# Mutating a nanobody against tubulin-specific chaperone A

The starting design is a 113-residue nanobody (VHH) that lies against a helical face of tubulin-specific chaperone A from Debaryomycetaceae. Binding has not been measured: every structure and outcome here comes from a prediction.

Target sequence: MGPSPLQIKVNALKRLIKEEKLSKQEVAEQEQHINQMKANNADEYELKKQIQVLEESQRMVPEVTKKVAEYRQALKEFLDSYKGDEDVTEAKELL

Starting nanobody: DVQLQASGGGSVQAGGSLRLSCVASQNISDFDSMGWYRQVPGSQRERVALILGDLVLYAGSVEGRFTISRDNAKNSIYLQMNNLKPEDSAVYYCRAYKREIYWGQGTQVTVSS

Numbering runs sequentially along each chain, not by an antibody scheme. At the center, the binder's Arg47 (framework) and Arg95 (CDR3) form salt bridges with target Glu19 and Glu26, while its Ser33 and Tyr37 hydrogen-bond to Glu19 and Glu26, respectively. Binder Asp32 pairs with target Lys18. From CDR2, Leu50, Leu52 and Leu55 cover a patch formed by target Arg15, Leu16, Glu19 and Lys67. Framework residues 43 to 45 reach target Gln30, His33 and Gln50.

Each design is compared with the template, the best sequence up to that point.

## Y97R

Y97R, in CDR3, is disfavored by the calculation. The template's Tyr97 rests on target Lys18 and Leu22; with arginine, the model cannot place the binder reliably. Giving up a flat ring and bringing positive charge near Lys18 could both contribute.

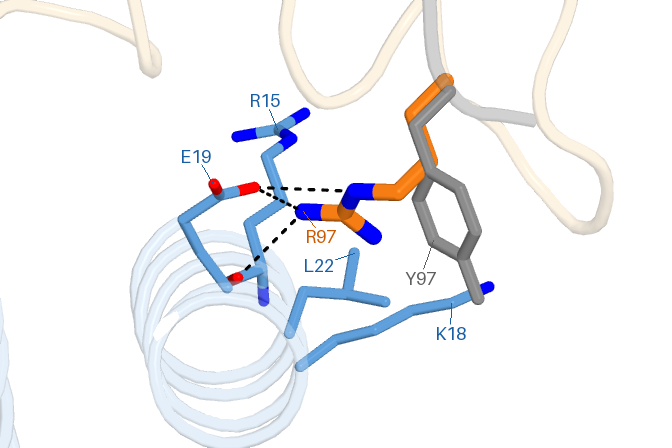
Y97R near target Lys18, Glu19 and Leu22, with the old side chain gray, the new one orange and target residues blue. Each close-up shows one of several predicted models, with close polar atoms joined by dashes; the discussion ignores those that don't recur across predictions.

## S33R

The S33R design is predicted to bind much more weakly. Ser33 in CDR1 hydrogen-bonds to target Glu19. Arginine might seem a natural partner for that carboxylate, but no dependable pose emerges, perhaps because a long side chain does not fit where serine sits.

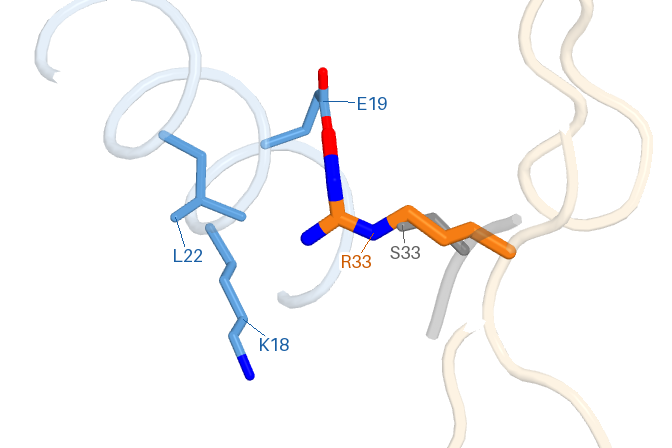
S33R beside target Lys18, Glu19 and Leu22.

## L57Y

L57Y leaves predicted binding about the same. Leu57 in CDR2 only grazes target Met60 and Val64. Tyrosine settles against Met60, but binder Arg47 loses its hydrogen bond to target Ser23, and the changes may offset each other. Leucine stays.

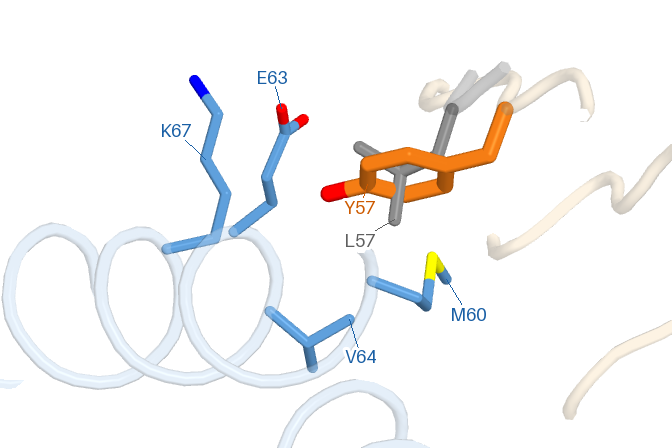
L57Y with target Met60, Glu63, Val64 and Lys67.

## R95V

The calculation disfavors R95V. Valine can neither reach nor neutralize target Glu19 and Glu26 as Arg95 does, and the binder's placement becomes uncertain. Losing those salt bridges is the likely cause.

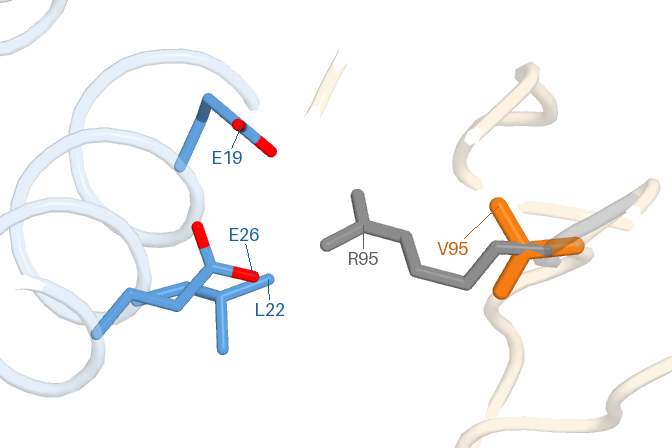
R95V opposite target Glu19, Leu22 and Glu26.

## L57F

With L57F, the nanobody is predicted to bind more tightly. Where leucine made glancing contact, phenylalanine lies across target Met60, Glu63, Val64 and Lys67. Binder Glu46 also gains contact with target Val53, and Leu55 with Tyr71, although Gln44 leaves target Gln30. The ring seems to suit this largely hydrocarbon surface, provided it lacks tyrosine's polar hydroxyl. L57F enters the template.

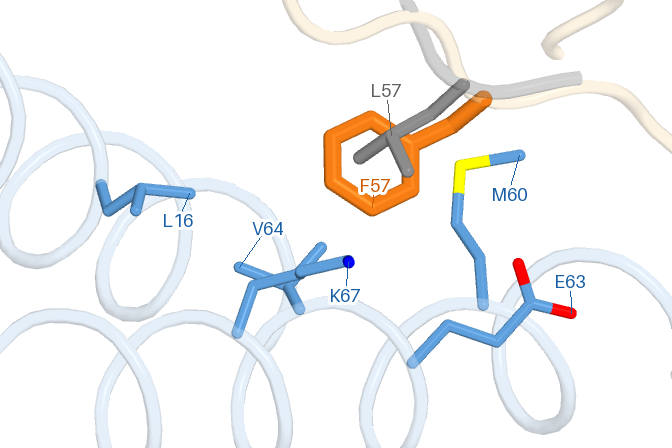
L57F among target Leu16, Met60, Glu63, Val64 and Lys67.

## L52Q

L52Q is predicted to weaken binding. Leu52 in CDR2 packs against target Arg15, Leu16 and Glu19. Glutamine adds a hydrogen bond to the Arg15 backbone and still touches Arg15 and Leu16, but no longer Glu19. The new bond apparently does not repay the cost of putting an amide into a nonpolar contact.

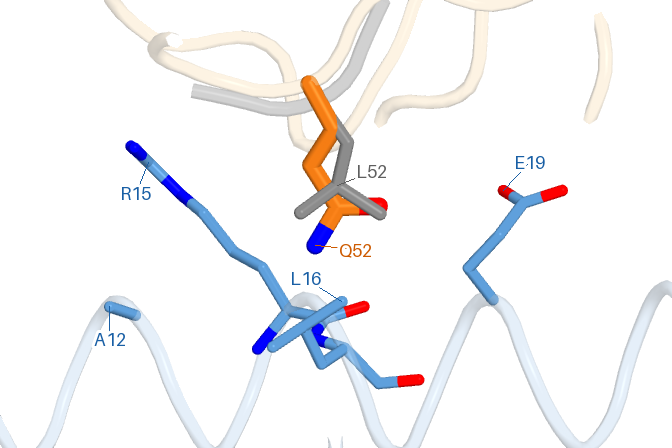
L52Q next to target Ala12, Arg15, Leu16 and Glu19.

## F57W

F57W is strongly disfavored by the calculation. Tryptophan keeps target Met60, reaches Arg59 and hydrogen-bonds to Glu63, but abandons Val64 and Lys67. Binder Leu55 comes off target Leu16 and Tyr71, and the bond from Arg47 to target Ser23 disappears. Binder Leu50 gains contact with Met60 and Asp54 a hydrogen bond to Tyr71, yet the larger ring appears to disturb the seating of CDR2.

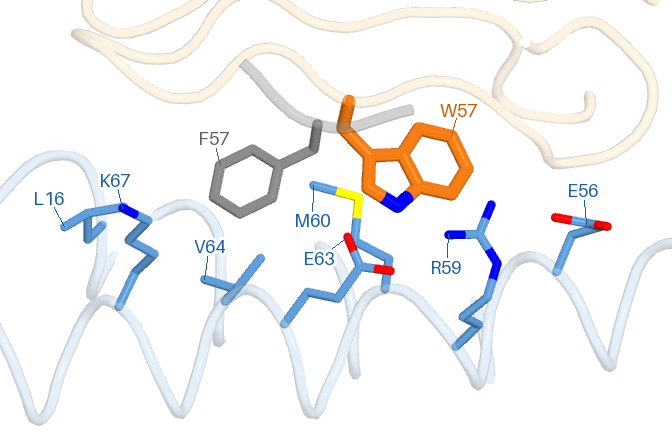
F57W with target Leu16, Arg59, Met60, Glu63, Val64 and Lys67.

## F57M

Weaker binding is predicted for F57M. Methionine retains target Glu63 and Val64 but misses Met60 and Lys67. Binder Leu55 also loses its packing on target Tyr71, and Asp32 on Arg15. A thin, flexible chain probably covers this patch less well than a phenyl ring.

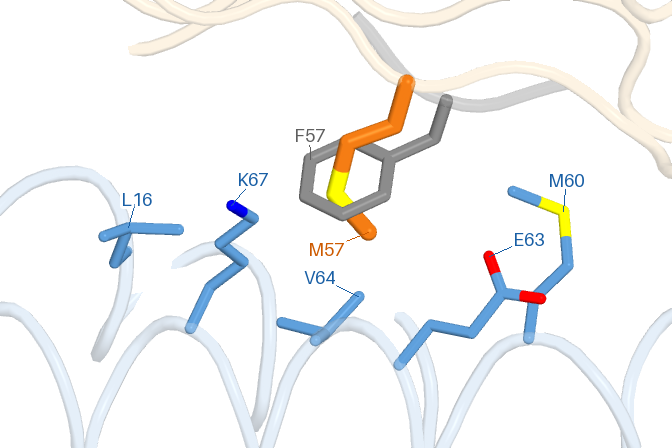
F57M against target Met60, Glu63, Val64 and Lys67.

## L55G

Predicted binding falls sharply with L55G. Leu55 in CDR2 nestles against target Leu16, Lys67 and Tyr71, whereas glycine makes no lasting contact. Removing the side chain presumably uncovers this patch and may also loosen the loop.

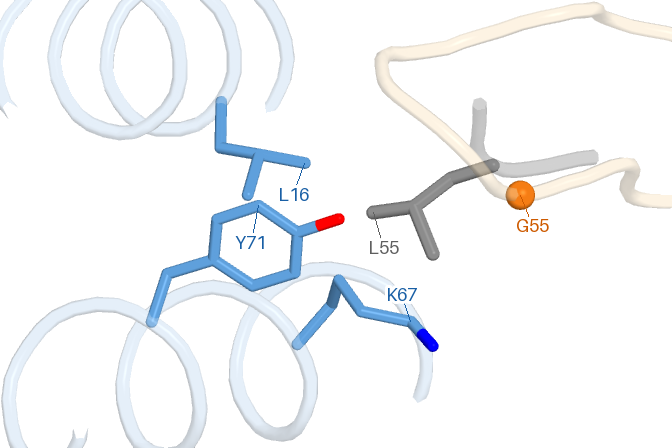
L55G facing target Leu16, Lys67 and Tyr71.

## L52V

The calculation favors L52V. Valine touches the same target residues as leucine: Arg15, Leu16 and Glu19. The gains lie elsewhere, as binder Phe31 forms a backbone hydrogen bond to Arg15, Arg47 packs against target Ser23, and Phe57 reaches Leu16. A shorter nonpolar side chain may let its neighbors settle closer. The template now carries L52V and L57F.

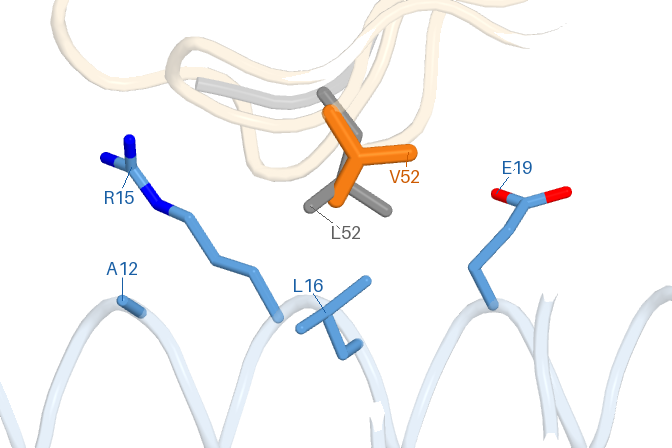
L52V beside target Ala12, Arg15, Leu16 and Glu19.

## Y97W

The Y97W design is predicted to bind more weakly. Tryptophan keeps tyrosine's contacts with target Lys18 and Leu22, and both it and binder Ser33 now pack on Glu19. However, the CDR1 backbone at Ser29 and Phe31 loses its hydrogen bonds to target Arg15. The extra bulk may nudge that loop out of place.

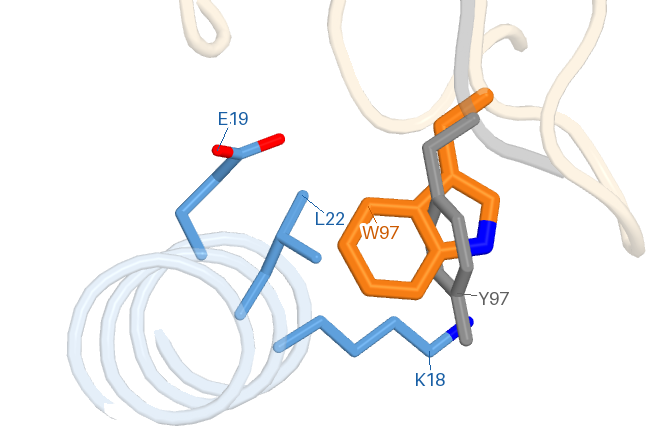
Y97W over target Lys18, Glu19 and Leu22.

## Y58N

The calculation is essentially indifferent to Y58N. Tyrosine and asparagine at this CDR2 position both merely brush target Met60 and Glu63, so the side chain seems to contribute little. The template keeps Tyr58.

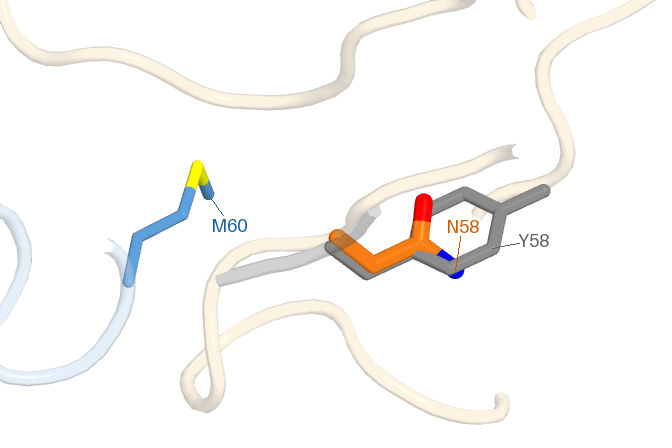
Y58N near target Met60.

## S33K

S33K is heavily disfavored by the calculation. Lysine replaces the serine that hydrogen-bonds to target Glu19 and, like arginine, yields no trustworthy pose. Crowding is a plausible explanation for both, as is repulsion from target Lys18 and the binder's own arginines.

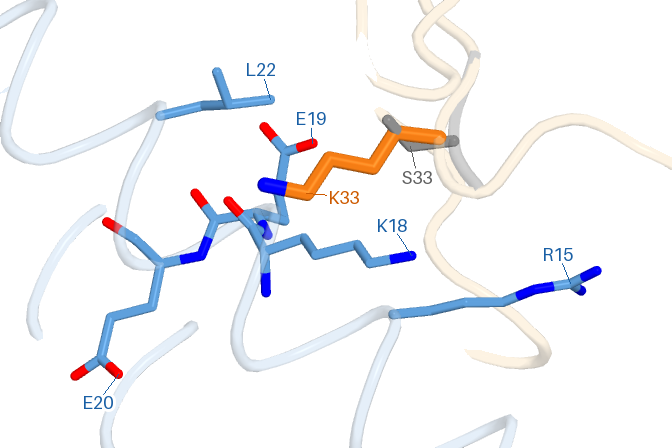
S33K laid onto the earlier design's pose, near target Arg15, Lys18, Glu19 and Leu22.

## R95H

R95H lowers the predicted affinity. Histidine, shorter and mostly uncharged, makes no steady target contact in place of arginine's salt bridges to Glu19 and Glu26. Binder Phe31 also loses its backbone bond to target Arg15. Together with the valine result, this suggests that the position needs reach and positive charge.

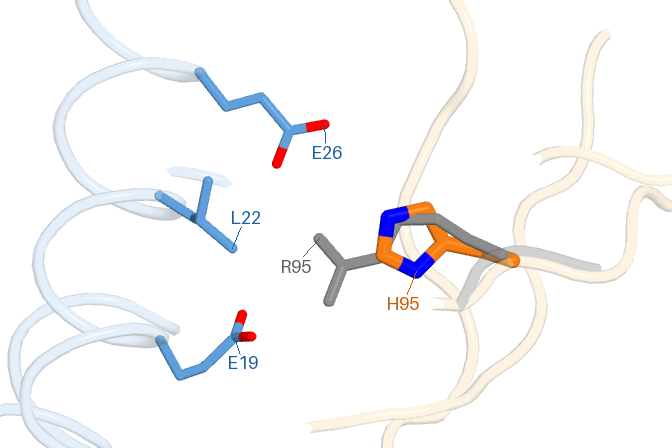
R95H across from target Glu19, Leu22 and Glu26.

## Y97H

Predicted binding is about unchanged with Y97H. Histidine packs on target Lys18 and Leu22 just as tyrosine does. A single flat ring seems sufficient here, unlike arginine's chain or tryptophan's fused rings. Tyr97 is retained.

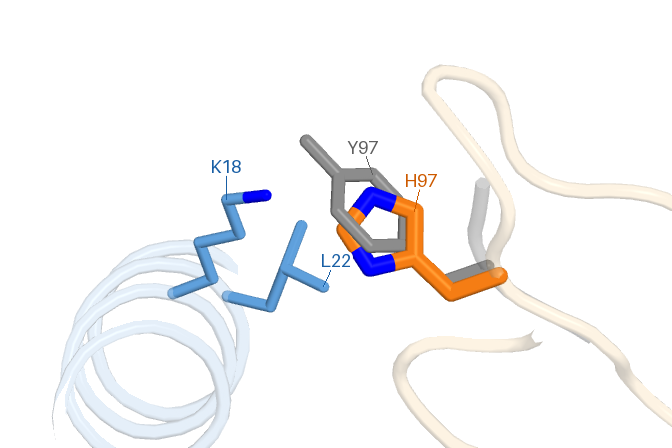
Y97H against target Lys18 and Leu22.

## A59V

A59V is neither favored nor disfavored by the calculation. Ala59 in CDR2 skims target Glu56 and Met60. Valine packs on Glu56, and binder Leu50 gains contact with Met60, but the added contact brings no clear benefit. The mutation is not kept.

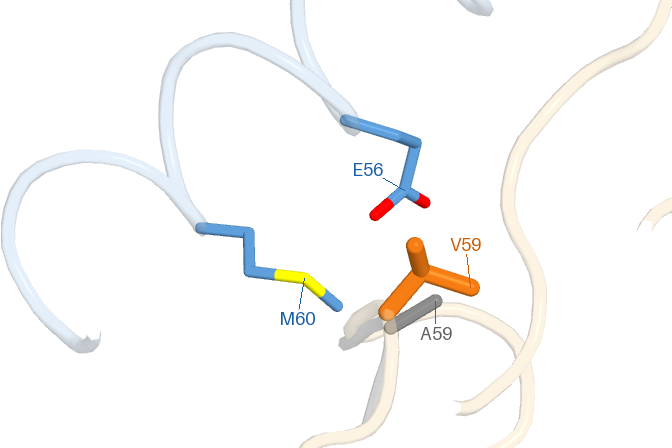
A59V next to target Glu56 and Met60.

## D30Q

D30Q makes little difference to predicted binding. Either side chain at this CDR1 position is only marginally in touch with target Arg15. Binder Phe31 loses its backbone bond to Arg15, so that loss alone need not be costly. Asp30 remains.

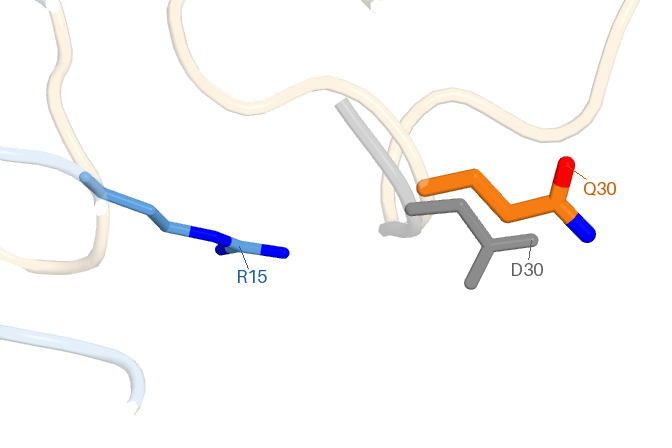
D30Q near target Arg15.

## L55V

Tighter binding is predicted for L55V. Valine preserves leucine's contacts with target Leu16, Lys67 and Tyr71, and binder Leu50 gains packing on Met60. That contact also appeared with A59V without benefit, so the contacts do not fully explain the result. Unlike glycine, valine still covers the patch, and its branched shape may steady the loop. L55V joins the template.

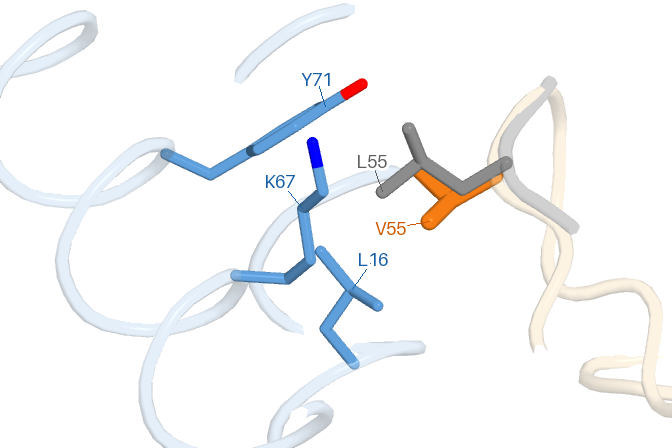
L55V with target Leu16, Lys67 and Tyr71.

## The resulting design

The best design overall is L52V + L55V + L57F, with all its mutations in CDR2. It is strongly favored over the start by the calculation, and its interface is modelled with confidence.

Final nanobody: DVQLQASGGGSVQAGGSLRLSCVASQNISDFDSMGWYRQVPGSQRERVALIVGDVVFYAGSVEGRFTISRDNAKNSIYLQMNNLKPEDSAVYYCRAYKREIYWGQGTQVTVSS

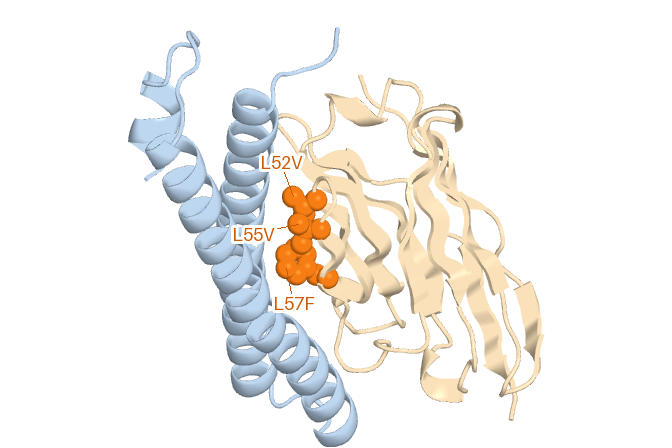
The final complex, with the target pale blue, the binder pale orange and side chains that differ from the start as orange spheres.

## What this target wants from a binder

The predictions favor keeping the polar network around target Glu19 and Glu26. In the final model, binder Arg47 bridges to both, Arg95 pairs with Glu19, and Ser33 and Tyr37 supply hydrogen bonds. Nearby, binder Asp32 pairs with target Arg15 and Lys18. Of these positions, only 33 and 95 were varied: they favor a small serine over long cations, and arginine over valine or histidine.

The predicted gains come from fitting CDR2 to the surface around target Leu16, Met60, Val64, Lys67 and Tyr71. It favors compact valines at binder positions 52 and 55 and a plain phenyl ring at 57. Against target Lys18 and Leu22, position 97 does best with tyrosine or histidine. Peripheral positions 30, 58 and 59 tolerate the mutations tried without benefiting.

The calculation argues against glutamine at 52, glycine at 55, methionine at 57, arginine at 97, and tryptophan at either 57 or 97. An added contact or hydrogen bond is no guarantee of tighter predicted binding; side chains sized to leave their neighbors well seated appear to matter more.